Mutational analysis of a minibinder against an Fe2OG dioxygenase domain

The target is an Fe2OG dioxygenase domain-containing protein from Pseudomonadota. Its binding site is a largely hydrophobic stretch of β-strands bordered by helices and loops. All complexes described here are computer models, and all binding outcomes are predicted from them rather than measured.

Target sequence: MYLWDPLKDFIAYVLGKSSLYRFADPLGACSINVFVNGGKHGWHFDESEFTVTLMLQQPRHGGSFEYVPRIRGLPNERQIVANVLRGGRDHVLELPFKPGTLLIFGGSLTLHRVTVVTGSLKRLVPVLCYSEQTDQRNSDAVRTLFWGRAKPIRQQTAHD

Starting binder sequence: MELTEENIKEIFIILAEILAAAAKKKGSKKKDDIVVFPFNEEPELESAEDMIDFAKKIKDSFLQ

Co-folded model of the target and the binder:
């Protein structure tokens, strides 16, 4: 009996005909997110710390990236989430995620979603996910972009 | 648009090259754990080859 990955297929079906492609690579889990007409991704936090996305194709309508920055762990987190889920807009930001935009995103702390796609143009976004649970050197590039360096640098005392 | 395994591999190779080039750029915009590198073209992509060509153009913009 061959191993299936019905979870991947189920996730693609729940996302409304989105297809997820996984490849083994040294950068961690990767997929190309495909959202067709009616596709969306509801409000969530990521389990991975960092997500790298490249917008290749924007749909005709919808498919917007909306986010509520860095609310996980705040004293009022639950109140903010409840307000957003009820349709409140006071904390919600929209990123202009046009074709060619490279987005690097700390999705474990920031509530975010992709709004419903409408029209015949698919939303096409390659995605790389990184997790601190794995001992992967691939995070050095992302850590450099976030913190300006991938590893500690010993400070030298300036003389004057 | 239909994506072959080879098209997908090529897109991720290009994305890895973009990341390496972007990591060398001065002063990533870092706000709210979001780093954005915008691009000022809006091409019409009709095929997997169009997508790959566009990804290469994005890469070239990071190398200039």

The 64-residue binder has two helices and an intervening strand, which pairs with the target backbone at Leu102 and Ile104. Mutations always refer to the binder. Each mutant is compared with the parent sequence, the best design up to that point.

1. Here Met1 to Ser, Lys30 to His and Val35 to Phe lower predicted binding. Lys30 lies against target Phe146 and hydrogen-bonds to its backbone, whereas His30 contacts target Leu95 instead, a loss that may contribute. Phe35 keeps the backbone bond to target Ile104, and Ser1 gives up only marginal contacts.

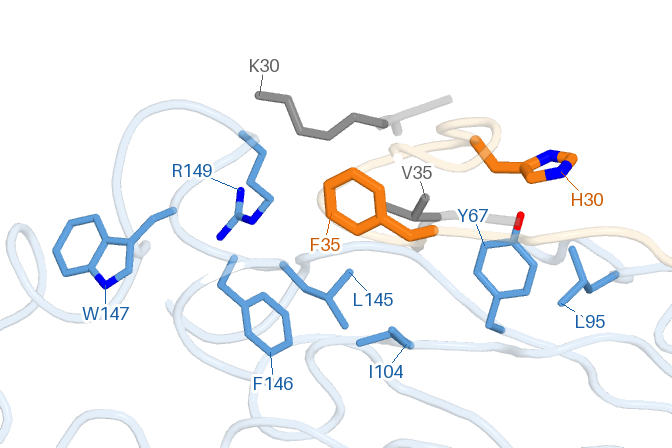
Val35 to Phe and Lys30 to His near target Leu95, Ile104 and Phe146, with old side chains gray, new ones orange and target residues blue. In every panel, a dashed line is a polar contact in that particular model; some don't hold up in repeat predictions, and the text doesn't count them.

2. The next mutant, Ala23 to Gly with Val36 to Gln, leaves predicted binding about the same. Gly23, in the first helix, loses target Ala141, while strand residue 36 trades target Leu95 for Leu103. These changes may offset each other, and the parent sequence stays.

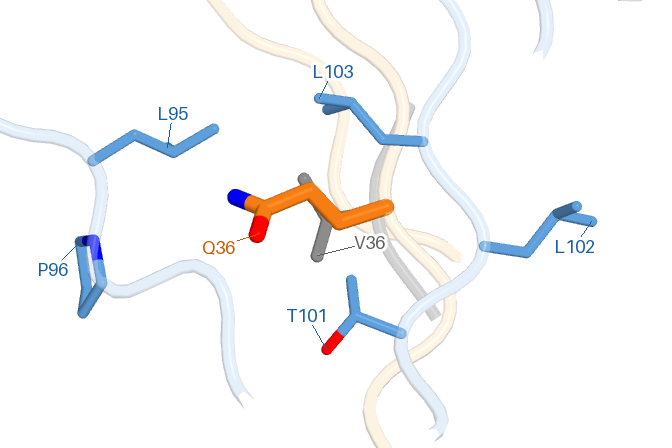
Val36 to Gln beside target Leu95, Thr101 and Leu103.

3. For Ile18 to Gln, Leu45 to Ile and Met51 to Ile, the computed verdict is strongly detrimental. No reliable complex emerges, so new contacts cannot be assessed. In the parent sequence, Ile18 covers target Leu102 and Met51 reaches target Leu56 and Leu124, nonpolar surfaces that a polar or shorter side chain may fit poorly.

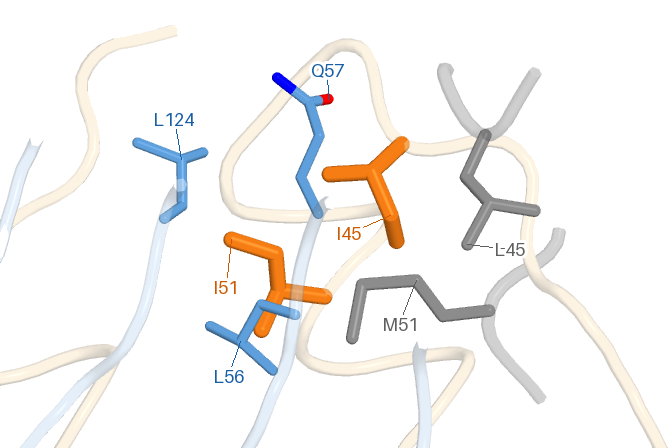
Leu45 to Ile and Met51 to Ile near target Leu56, Gln57 and Leu124.

4. With Ile8 to Leu and Phe54 to Ala, modelled binding is inferior to that of the parent sequence. Leu8 preserves the contact with target Ile32. Ala54, in the second helix, no longer reaches target Pro99 and Gly100, making the missing ring the likelier cause.

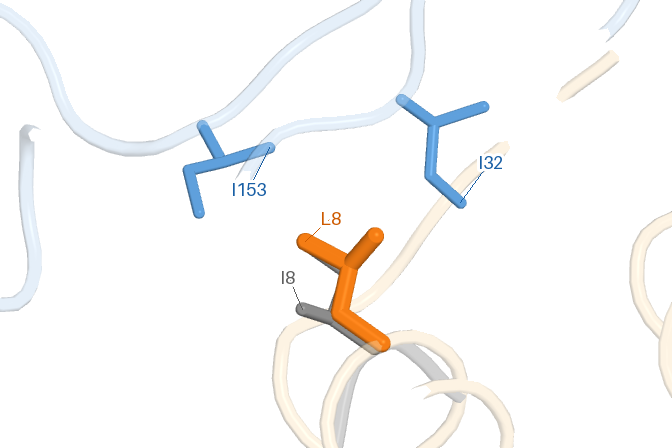
Ile8 to Leu near target Ile32 and Ile153.

5. Following Ile11 to Phe, Val35 to Ala and Phe37 to Thr, the binder is expected to bind less tightly. Phe11 keeps target Ile32, Leu56 and Pro126. However, strand residues 35 and 37 lose their backbone bonds to target Ile104 and Leu102, and Thr37 lacks the ring's contacts with target Leu102 and Leu145. Weakened strand pairing is a plausible explanation.

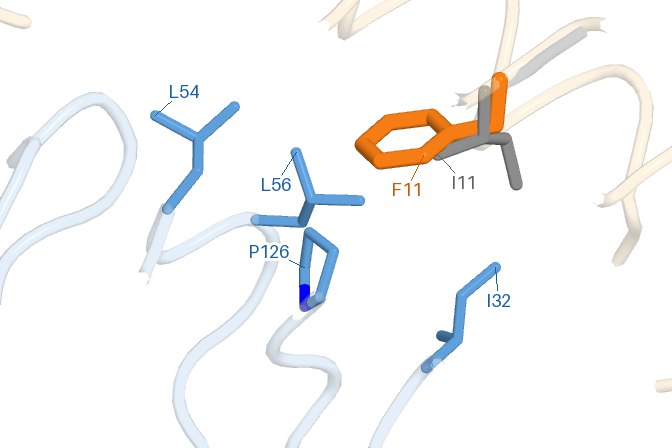
Ile11 to Phe among target Ile32, Leu54, Leu56 and Pro126.

6. Benchmarked against the parent sequence, Leu3 to Asn, Ile11 to Ala and Leu45 to Ile rank far lower for predicted binding, with no dependable placement on the target. Leu3 and Leu45 are peripheral in the parent sequence, whereas Ile11 sits against target Ile32, Leu56 and Pro126. Alanine may leave a cavity there.

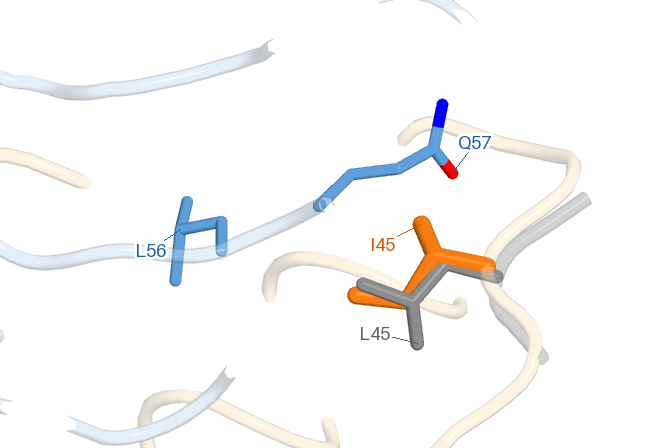
Leu45 to Ile, overlaid on the earlier complex, beside target Leu56 and Gln57.

7. Here Leu19 to Ala, Ile34 to Met and Val36 to Gln raise predicted binding. Met34 retains target Tyr67 and Phe105 and adds Phe65, Leu95 and Leu103, suggesting that a long, flexible side chain fills this pocket better. Gln36 again moves to target Leu103, and Ala19 keeps target Val52 but releases Leu102. No mutation is isolated, and all three enter the parent sequence.

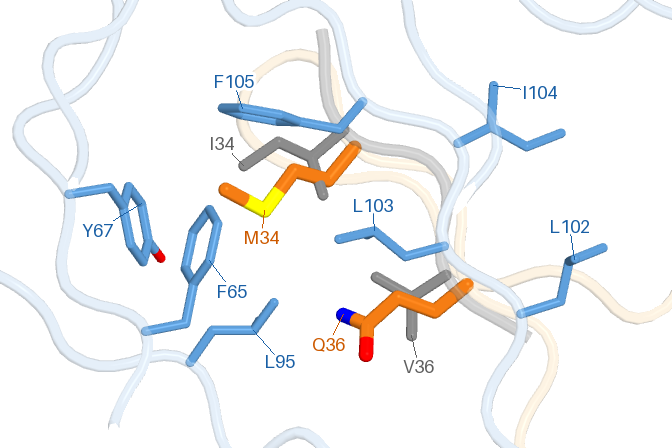
Ile34 to Met and Val36 to Gln near target Phe65, Tyr67, Leu95, Leu103 and Phe105.

8. The combination of Ile8 to Lys, Asp32 to Gly and Leu45 to Ile severely hurts predicted binding. Lys8 keeps target Ile32 but not Tyr21, and Ile45 retains the leucine's contacts. Gly32 loses target Tyr67 and Pro69, and the binder repositions. Glycine may loosen the loop leading into the strand.

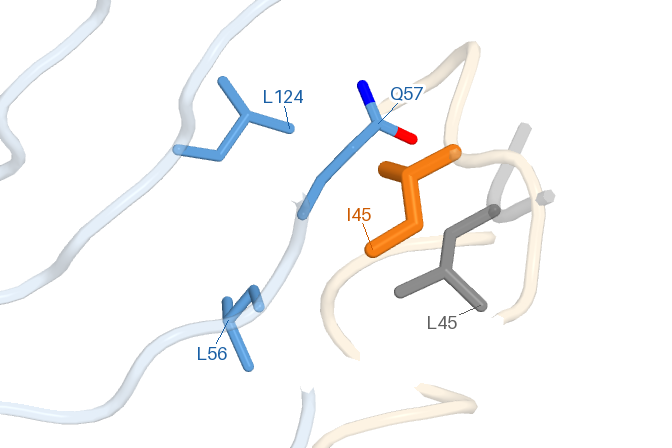
Leu45 to Ile beside target Leu56, Gln57 and Leu124.

9. For Leu15 to His with Val35 to Ile, the computed verdict is strongly detrimental. In the parent sequence, Leu15 rests on target Pro126, Val127 and Leu128, while Val35 pairs with target Ile104 and touches Phe146. The mutant yields no trustworthy complex, so contacts cannot explain the result.

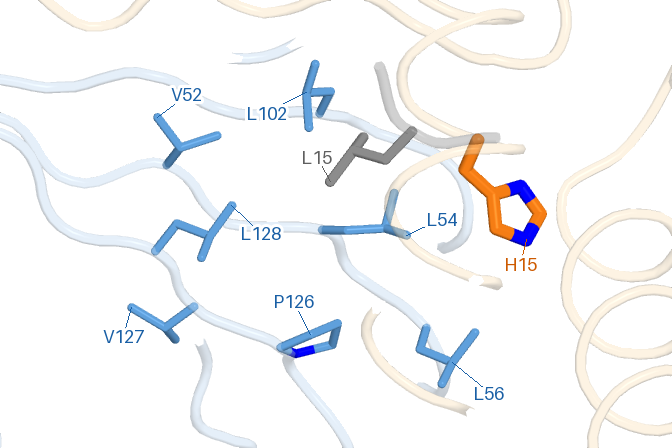
Leu15 to His near target Val52, Leu54, Pro126 and Leu128.

10. With Leu45 to Tyr and Met51 to Arg, modelled binding is far inferior, and the binder's position is unresolved. Both original side chains contact target Leu56 and Leu124. A bulky ring and a positive charge may be hard to accommodate together on this nonpolar patch.

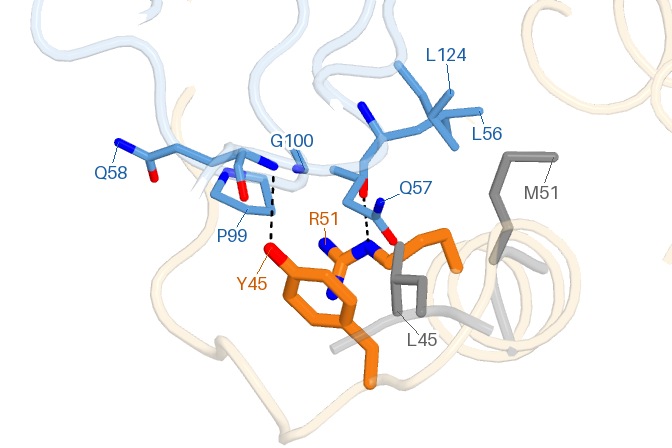
Leu45 to Tyr and Met51 to Arg near target Leu56, Gln57 and Leu124.

11. Following Ile8 to Trp and Asp33 to Val, the binder is expected to bind much less tightly. Trp8 spreads over target Cys30, Ser31 and Ile32. Val33 cannot form the aspartate's salt bridge with target Arg70, and its backbone bond moves from target Gly106 to Ile104. Either the added bulk or the lost charge could drive the accompanying displacement of the binder.

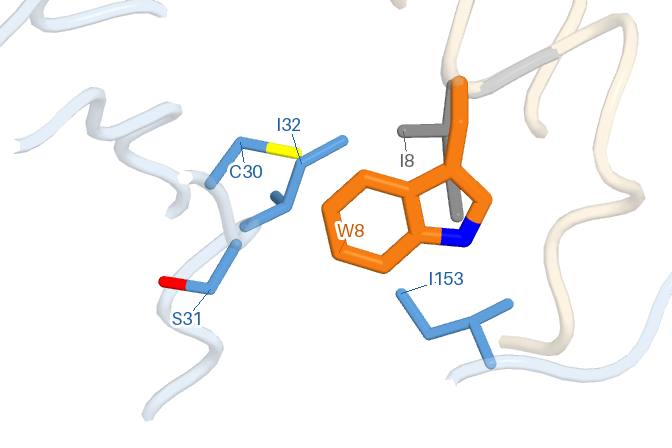
Ile8 to Trp near target Cys30, Ser31 and Ile32.

12. Against the parent sequence, Lys30 to Pro, Asp33 to Ala and Phe62 to Leu rank lower for predicted binding. Pro30 gives up a faint contact with target Phe146, and Leu62 loses target Leu102. Ala33, like Val33, forfeits target Arg70 and pairs with Ile104 as the binder moves, suggesting that the salt bridge helps hold the strand in register.

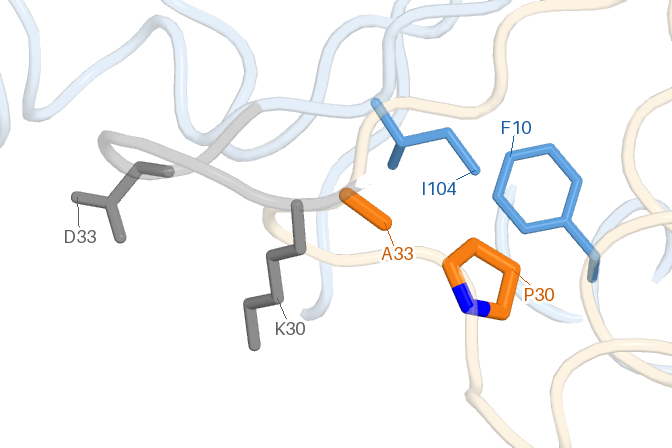
Asp33 to Ala and Lys30 to Pro near target Phe10 and Ile104.

13. Here Ala23 to Leu and Leu45 to Ile lower predicted binding. Ile45 keeps the leucine's contacts. Ala23 fits against target Ala141 and Leu145, but Leu23 meets target Val14 and Ile104 in a rearranged complex. Since glycine was tolerated in an earlier mutant, space here is probably limited.

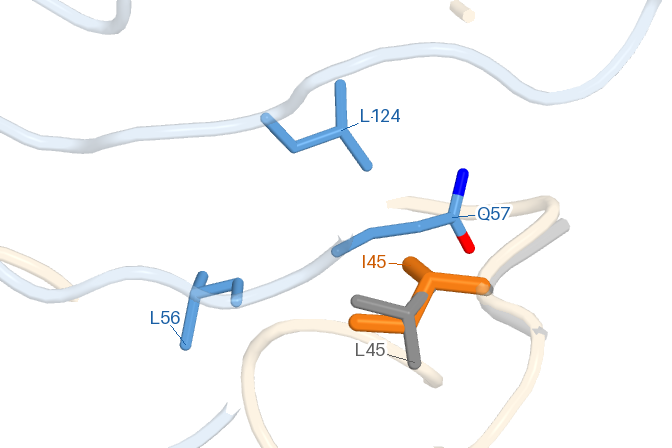
Leu45 to Ile beside target Leu56, Gln57 and Leu124.

14. The pair Leu3 to Ile and Asp32 to Leu severely hurts predicted binding. Ile3 loses target Tyr21 and Ile32, while Leu32 leaves target Tyr67 and Pro69 and only grazes Arg70 and Gly106. The binder again sits differently, consistent with a role for Asp32 in positioning its loop.

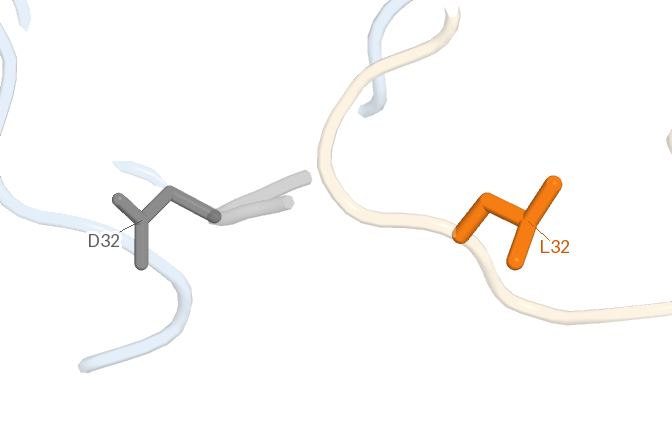
Asp32 to Leu, with no target residue close enough to draw.

15. For Ile8 to Lys, Val35 to Ile and Leu45 to Ile, the computed verdict is beneficial. Ile35 keeps its backbone bond and target Phe146, and its extra carbon reaches target Leu145, plausibly improving hydrophobic packing. Lys8 retains target Ile32, while Ile45 only brushes target Leu56 and Gln57. Mutant 8 shares Lys8 and Ile45, so the contrast points to keeping Asp32, gaining Ile35, or both. All three mutations join the parent sequence.

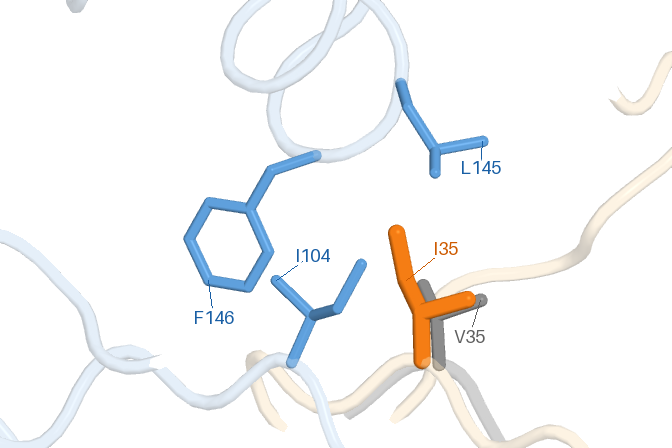
Val35 to Ile beside target Ile104, Leu145 and Phe146.

16. With Glu17 to Asp and Ile18 to Gln, modelled binding is far inferior, and no credible complex forms. Glu17 only skims target Val14, whereas Ile18 covers target Leu102. Both mutants containing Gln18 fare this way, suggesting that the position needs a nonpolar side chain.

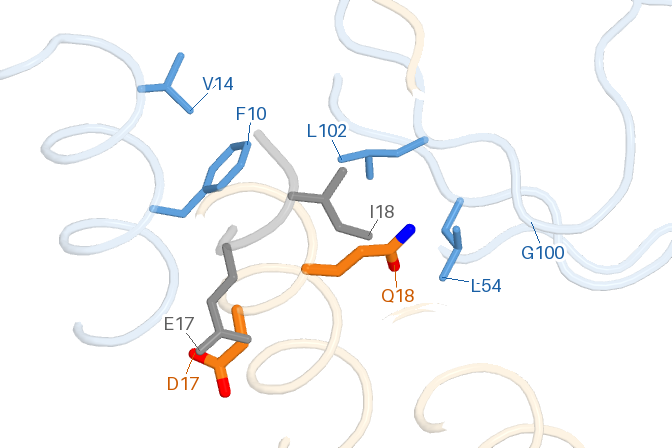
Ile18 to Gln and Glu17 to Asp near target Phe10, Val14 and Leu102.

17. Following Leu15 to His and Phe54 to Tyr, the binder is expected to bind more tightly. His15 keeps target Pro126, Val127 and Leu128, adds Thr53 and Leu54, and hydrogen-bonds to the target's Val52 backbone. Tyr54 trades target Pro99 for Leu56 and hydrogen-bonds to the target's Gly100 backbone. Both rings appear to combine packing with a satisfied polar group, and both are retained. Mutant 9 also carries His15 and Ile35, so histidine's fit probably depends on Tyr54, Lys8 or Ile45.

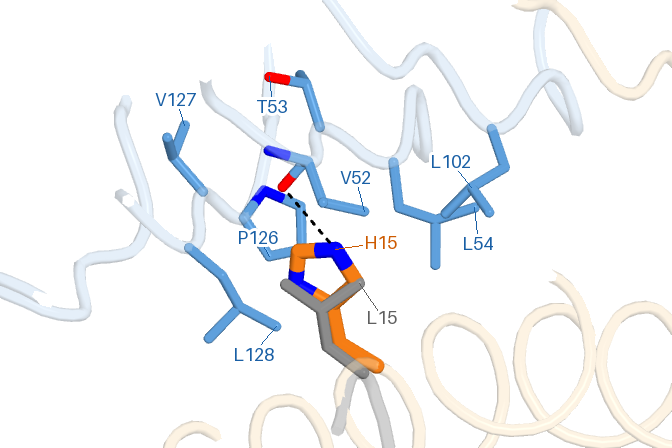
Leu15 to His among target Val52, Thr53, Leu54, Pro126 and Leu128.

Mutant 17 is the best design overall, with a confidently modelled interface and far better predicted binding than the start. It carries Lys8, His15, Ala19, Met34, Ile35, Gln36, Ile45 and Tyr54.

Final binder sequence: MELTEENKKEIFIIHAEIAAAAAKKKGSKKKDDMIQFPFNEEPEIESAEDMIDYAKKIKDSFLQ

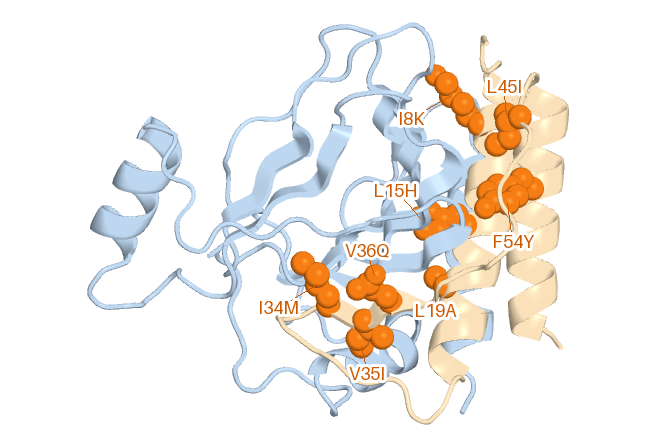
The final complex, with the target pale blue, the binder pale orange and side chains that differ from the start as orange spheres.

Because mutations come in groups, preferences at single positions remain inferences. The predictions favor a binder strand paired with target Leu102, Ile104 and Gly106. Along it, they favor flexible Met34 in the pocket around target Tyr67 and Phe105, branched Ile35 against target Leu145 and Phe146, and aromatic Phe37 over target Leu102. Just before the strand, they favor Asp32 against target Tyr67 and Pro69, and acidic Asp33 opposite target Arg70.

In the helices, the models favor nonpolar Ile11, Ile18 and Met51, a small residue at 23, and the unmutated Phe12 over target Cys30 to Ile32. They also favor His15 and Tyr54 together, as rings that hydrogen-bond to the target backbone. Changes to avoid, on these predictions, are replacing either loop aspartate, shrinking residues 11, 37 or 54, enlarging residue 23, and placing glutamine at 18 or arginine at 51.